Side-chain recognition between a minibinder and Lon protease

A proline, its ring set among the nonpolar side chains of a group of strands, was the most distinctive residue of this site on Lon protease from Pseudomonadota. A helical minibinder of 65 residues lay across it. All structures and outcomes described here were computed, with each effect judged from a predicted interface and none measured.

Target sequence: MNPERSERIEIPVLPLRDVVVYPHMVIPLFVGREKSIRCLEAAMDHDKKIMLVAQKEASTDEPGINDLFSVGTVASILQMLKLPDGTVKVLVEGLQRARITTLSDSGEHFAAQAEYLDSPAIDEREQEVLVRTAINQFEGYIKLNKKIPPEVLTSLNSIDDAARLADTIAAHMPLKLADKQSVLEMSDVSERLEYLMAMMESENRPAAG

Starting binder sequence: HLTPDEQVFQLTRMAAMFSSTVEDVQKYEDMFDDVVSKHGGVDPANQKLFRMVAETMKKKHRRAQ

Predicted complex (target, then binder):
Amino acid sequence: MNPERSERIEIPVLPLRDVVVYPHMVIPLFVGREKSIRCLEAAMDHDKKIMLVAQKEASTDEPGINDLFSVGTVASILQMLKLPDGTVKVLVEGLQRARITTLSDSGEHFAAQAEYLDSPAIDEREQEVLVRTAINQFEGYIKLNKKIPPEVLTSLNSIDDAARLADTIAAHMPLKLADKQSVLEMSDVSERLEYLMAMMESENRPAAG
Amino acid sequence: HLTPDEQVFQLTRMAAMFSSTVEDVQKYEDMFDDVVSKHGGVDPANQKLFRMVAETMKKKHRRAQ
């Protein structure tokens, strides 16, 4: 047994159609499916923890066990707002990457046993170089891709943690769902940043002409 | 360009995802007030969502300080 991955949890699972949530991200979600609302209510009655897992296909209205990816993010519910039309807006904070080991479906909501995922340690000097390189490349990316608000640059300059920087960049890039999921599945931060920088370069080249 | 509702949702995301201090949230609140005052057509549910997020994040940042 790997001591760094010894903690196992049981947690309600909230399937997401069209978004991937990363650790340390605080993000509003709109929830309309009754099974998903029951998942949120169960979590609120307990410890306010849910596991956010993307669907393999955004168009699936009633996902089964095989319709979900196996890596997601354990999150905390910060606030929940139930609207008159029966839909729910919820504010969540991503906490930690996790892999589903067993996924079950009671009919009321999904639940999983999961294992937390961690990154290999990175040398402090290597982290400083990676962070600076990624920020510089993202600055160039934003200047060539006016779809991203310039205010994003200001918040990036305050980030000195490579893992948080990678996840913040990924959250703002217009990546396909599958590509955002690939970033989530890369527990190694160096690999994650290199992937994102390659994606930035690829997207710039066609648009820049 | 963004509609007023899209601008409010963008501010909501910025307050949630990129604020580090109470002052950061207050800047987004000022921008929110400007959008709502200039356009007048922002969905009340989206306004309520922004206010909920802004208040939640200000409390979170105060506890971290």

In the starting model, the binder's first helix placed F9 against that proline, target P28, and A16 against target V26, while F18 reached a helical region around target H172. The third helix followed the target's strands, with binder L49, V53 and T56 covering a surface that included target Q79, K89 and L91. Each mutant was compared with its parent, the best design up to that point.

Introduced into the binder's third helix, A45Y improved the predicted affinity. Alanine had only grazed target K89, whereas tyrosine reached L83 and the loop residue P84. Covering these nonpolar side chains with a ring may have supplied the gain, although contacts also shifted elsewhere: binder R13 met target P28, binder F18 exchanged target S155 for P149, and binder L49 left target P28 and F30. The edit was carried forward.

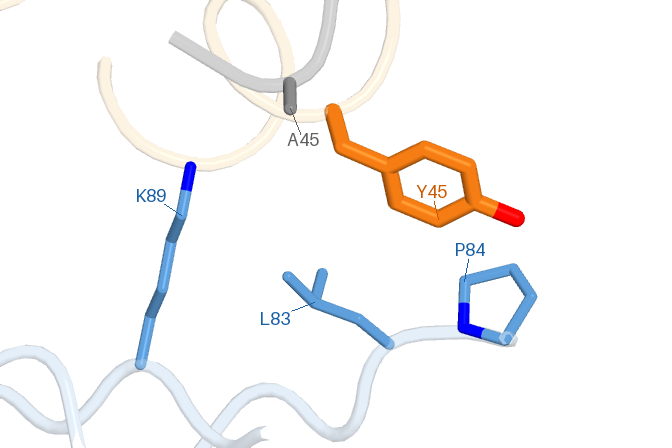
A45Y is shown with the old side chain in gray, the new one in orange, and target L83, P84 and K89 in blue. These views use one predicted model apiece and draw its polar contacts as dashes; only those that persist from model to model count as bonds in the text.

The modelled interaction of the T56L mutant lost a great deal of strength against the parent. In the third helix, threonine had rested against target L78, Q79 and L91 and formed a hydrogen bond with Q79. Leucine is larger and has no hydroxyl, and either difference could have mattered, but the mutant could not be placed reliably on the target. Threonine was retained.

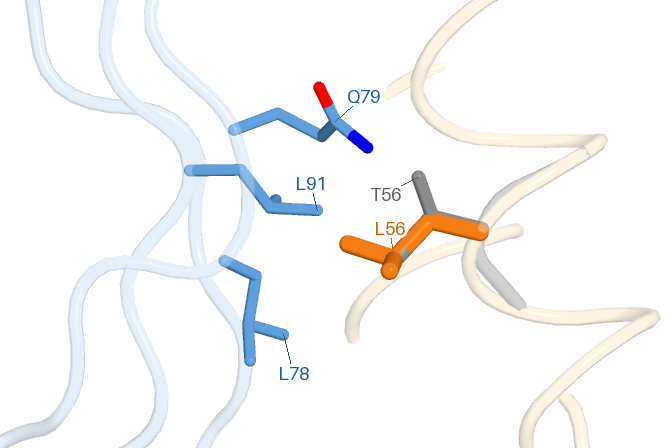
T56L is laid onto the parent's pose beside target L78, Q79 and L91.

For F18L, in the first helix, the prediction was improved binding. Phenylalanine had contacted target P149, V152 and H172 in the parent. Leucine kept V152 and H172, while binder M17 gained contact with H172 and binder M14 lost P149. A smaller aliphatic side chain perhaps let this end of the helix settle more comfortably against the target's helices. The mutant became the parent.

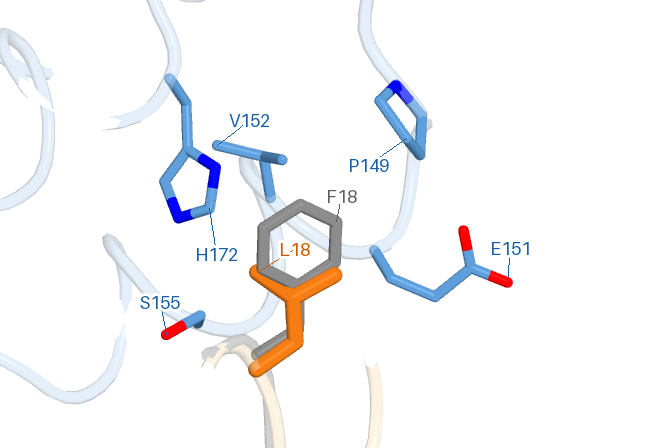
F18L is shown with target P149, E151, V152, S155 and H172.

The edit T56I was made to the binder, and the outcome for predicted binding was a steep decline. Isoleucine still lay against target Q79 and L91, but the hydrogen bond to Q79 and the contact with L78 were gone. Because isoleucine shares threonine's branching next to the backbone, that shape alone seemed insufficient. Together with T56L, the result suggested a need for the hydroxyl, the smaller size, or both, and the edit was dropped.

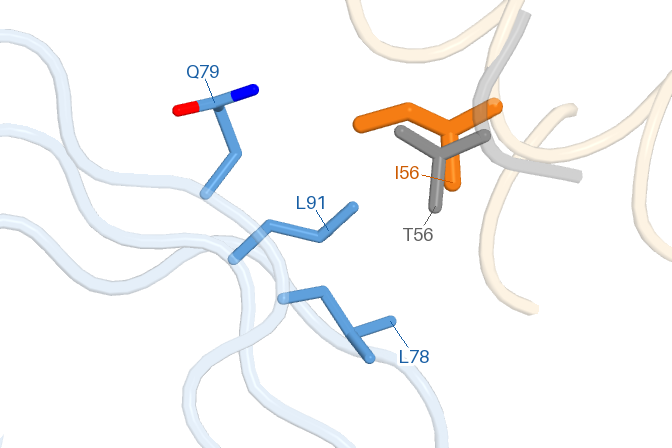
T56I is shown beside target L78, Q79 and L91.

The L49W mutant, built from the parent, was predicted to be by far the stronger binder. From the third helix, leucine had leaned only on target K89. Tryptophan kept that contact and spread over P28, Q79, M80, L81, V90 and L91. Its broad, flat indole probably covered a stretch of the strands that leucine could not span. Elsewhere, binder A16 gained target P28 as binder F9 lost it, and binder T56 parted from target L78. The edit joined A45Y and F18L in the parent.

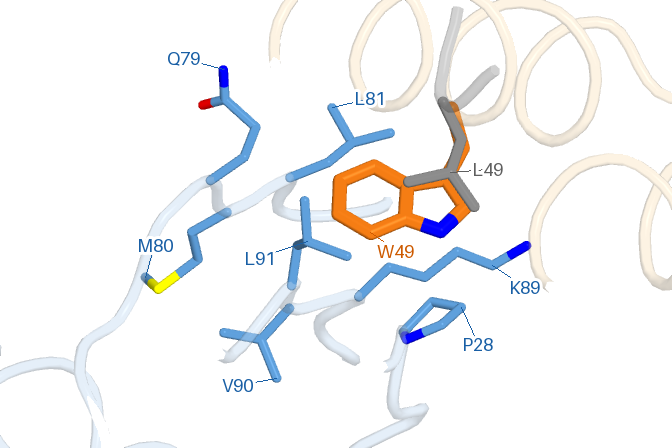
L49W is shown among target P28, Q79, M80, L81, K89, V90 and L91.

When the binder was modified through W49D, its computed affinity fell sharply. Tryptophan had bridged the target's strands from P28 to L81, while the aspartate mutant yielded no dependable bound arrangement. A short carboxylate would be expected to leave this largely nonpolar patch uncovered and to be costly to remove from water. Tryptophan stayed.

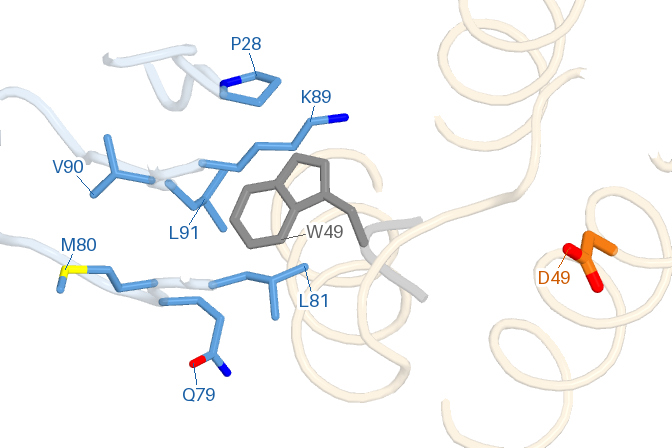
W49D is laid onto the parent's pose among target P28, Q79, M80, L81, K89, V90 and L91.

Introduced into the first helix, R13L left the predicted affinity about where it was. Arginine and leucine both rested on target P28. A proline ring offers a hydrocarbon surface with no charge to pair with, so arginine's charge was probably contributing little there. The parent kept R13.

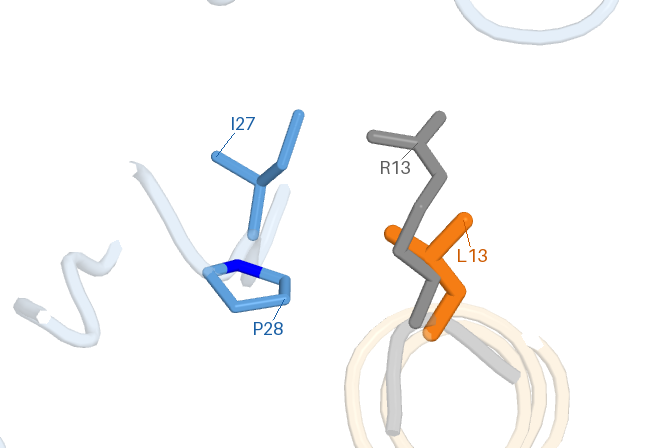
R13L is shown beside target I27 and P28.

The modelled interaction of the Y45D mutant kept roughly the strength of the parent. Aspartate maintained the contact with target L83 but gave up P84. The contacts did not explain why a ring that had helped earlier could now be spared. One possibility was that this position mattered less once binder W49 was in place. With no gain from the edit, tyrosine remained.

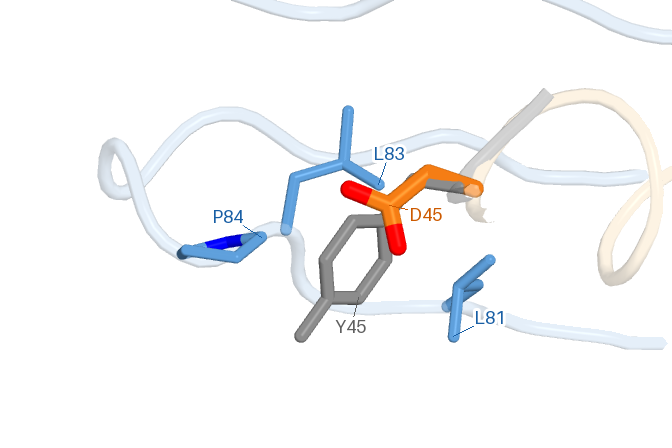
Y45D is shown with target L81, L83 and P84.

For Y45V, the prediction was essentially unaltered binding. Valine also touched target L83 without reaching P84, and the hydrogen bond from binder N46 to target K89 disappeared. Neither the reach to the loop nor that bond appeared essential in this background. The parent was unchanged.

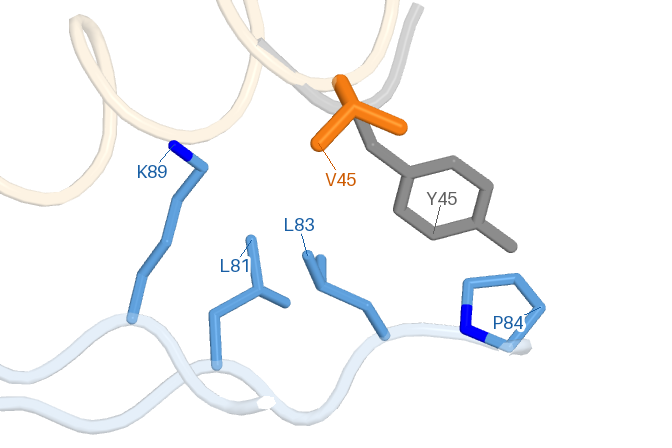
Y45V is shown with target L81, L83, P84 and K89.

The edit R13V was made to the binder, with no appreciable change in predicted binding. The short valine only brushed target P28, on which arginine had rested. This extended the lesson of R13L, suggesting that close contact from this position was as dispensable as its charge. The edit was not kept.

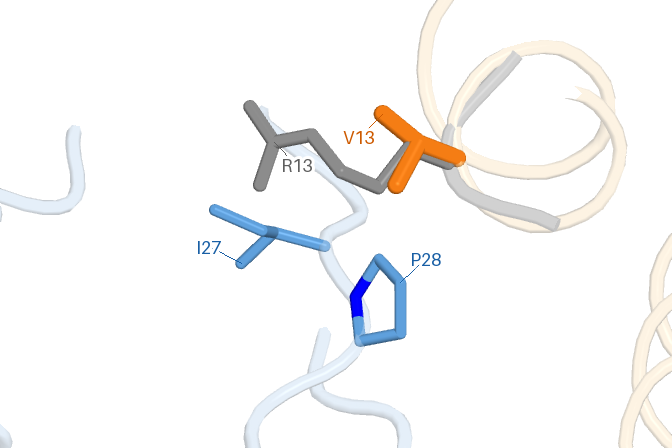
R13V is shown beside target I27 and P28.

Built from the parent, the M57I mutant was predicted to bind neither more strongly nor more weakly. Methionine had extended from the third helix to target V26, while the shorter, branched isoleucine made only glancing contact with V26 and L91. The closer fit of methionine apparently added little, although it stayed in the parent.

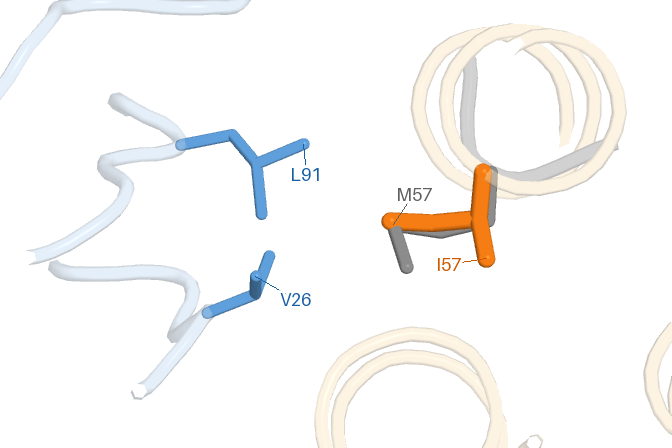
M57I is shown with target V26 and L91.

When the binder was modified through K60H, its computed affinity held steady. Lysine, late in the third helix, had formed a salt bridge with target E93, and histidine made a hydrogen bond to the same residue. One polar partner for the glutamate seemed able to stand in for another, though the pairing may also have counted for little. Lysine was retained.

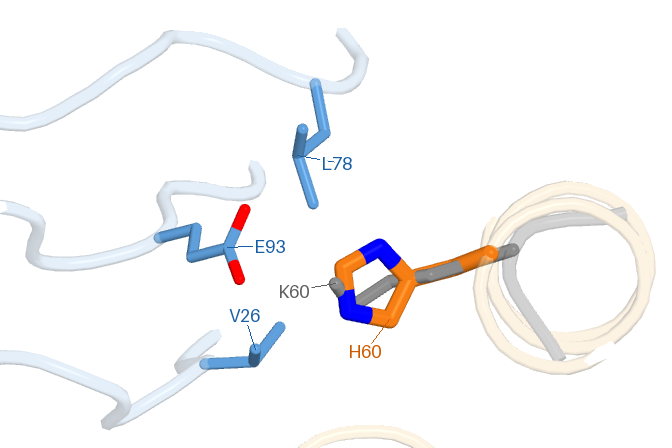
K60H is shown with target V26, L78 and E93.

Introduced into the binder, W49Q severely compromised the predicted affinity. No trustworthy placement emerged to compare with tryptophan's broad contact across the target's strands. Glutamine is neutral and longer than aspartate, so negative charge was unlikely to be the whole explanation for W49D. The results with leucine, aspartate and glutamine all pointed to the value of a large aromatic surface here, and W49 was kept.

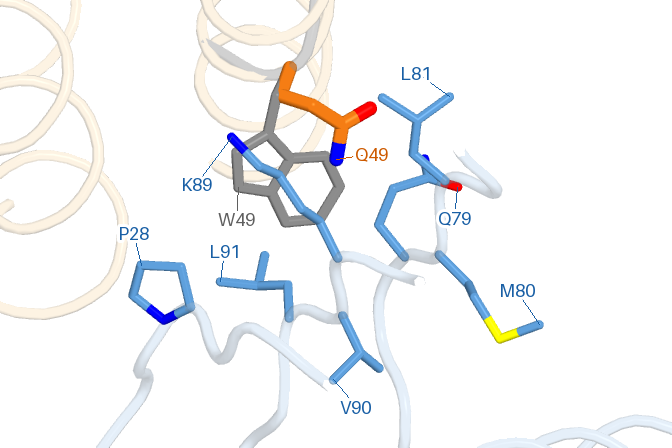
W49Q is laid onto the parent's pose among target P28, Q79, M80, L81, K89, V90 and L91.

The modelled interaction of the Y45S mutant was about as strong as that of the parent. Serine merely skirted target L81, L83 and K89, where tyrosine had lain against L83 and P84. Acidic, branched and small polar residues had thus all been tolerated, implying that the position asked little of its side chain in a binder carrying L18 and W49. Tyrosine was left in place.

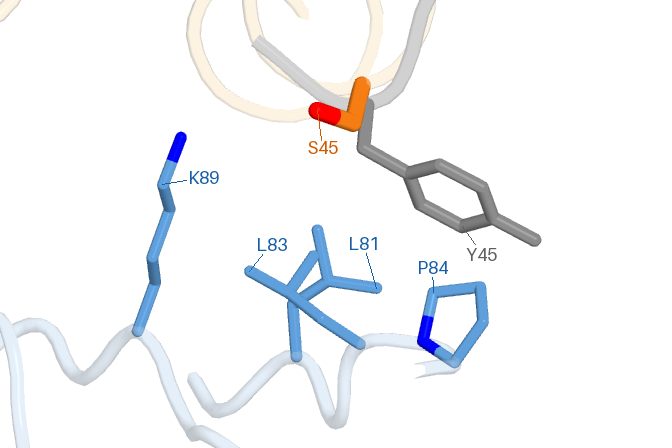
Y45S is shown with target L81, L83, P84 and K89.

For A64M, the prediction was much the same binding as before. The position lay near the end of the third helix, where neither alanine nor methionine made lasting contact with the target. The added nonpolar surface presumably had nothing to cover, and the edit was set aside.

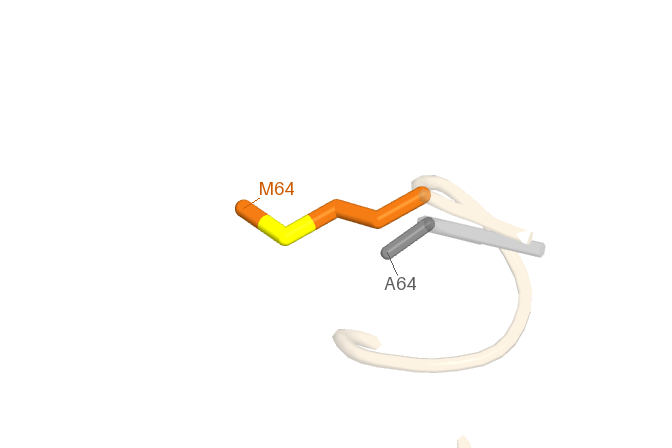
A64M is shown with no target residue near enough to be drawn.

The edit A16F was made to the binder's first helix, and predicted binding declined greatly. Alanine had fitted against target V26 and P28, and phenylalanine added I27. Binder T56 and K60 also gained target L78 and V26, respectively, but binder R13 lost target P28, M17 lost target I27, and W49 lost target Q79. The ring probably acted as a wedge where a methyl group had allowed close approach, disturbing the fit of both contacting helices. Alanine was retained.

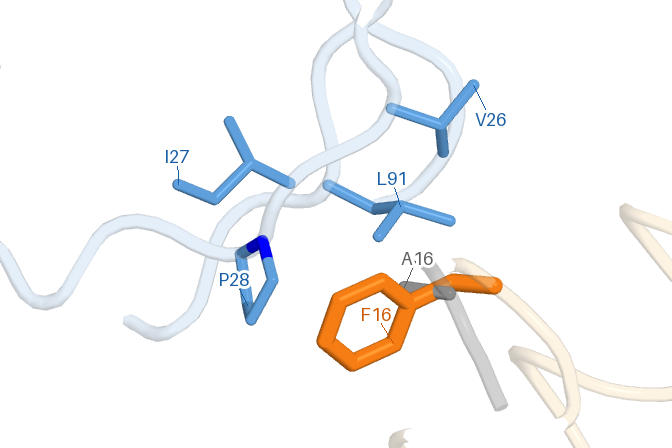
A16F is shown with target V26, I27, P28 and L91.

The best design overall was F18L/A45Y/L49W. It was predicted to bind far better than the starting binder, and its interface was modelled with confidence.

Final binder sequence: HLTPDEQVFQLTRMAAMLSSTVEDVQKYEDMFDDVVSKHGGVDPYNQKWFRMVAETMKKKHRRAQ

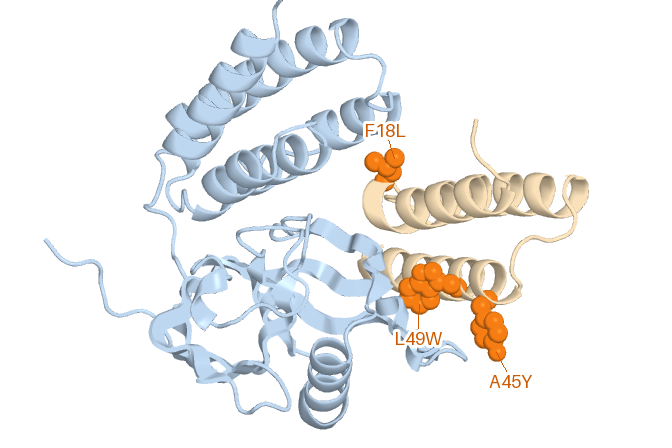
The whole final complex is shown with the target in pale blue, the binder in pale orange, and the side chains changed by F18L/A45Y/L49W as orange spheres.

The predictions favored a binder that matched side-chain size to each part of this target. Above all, they favored tryptophan at binder position 49, spread across the strands around target P28, L81 and L91. They also preferred threonine at position 56, compact and able to hydrogen bond with target Q79, and a small alanine at position 16 against target V26 and P28. At position 18, leucine suited target V152 and H172 better than phenylalanine did.

Tyrosine at binder position 45 helped in the starting design but was replaceable later, and positions 13, 57, 60 and 64 tolerated the edits tried without benefiting from them. The choices to avoid, according to the models, were a smaller polar or charged residue at 49, a larger aliphatic residue in place of threonine at 56, and a bulky ring at 16.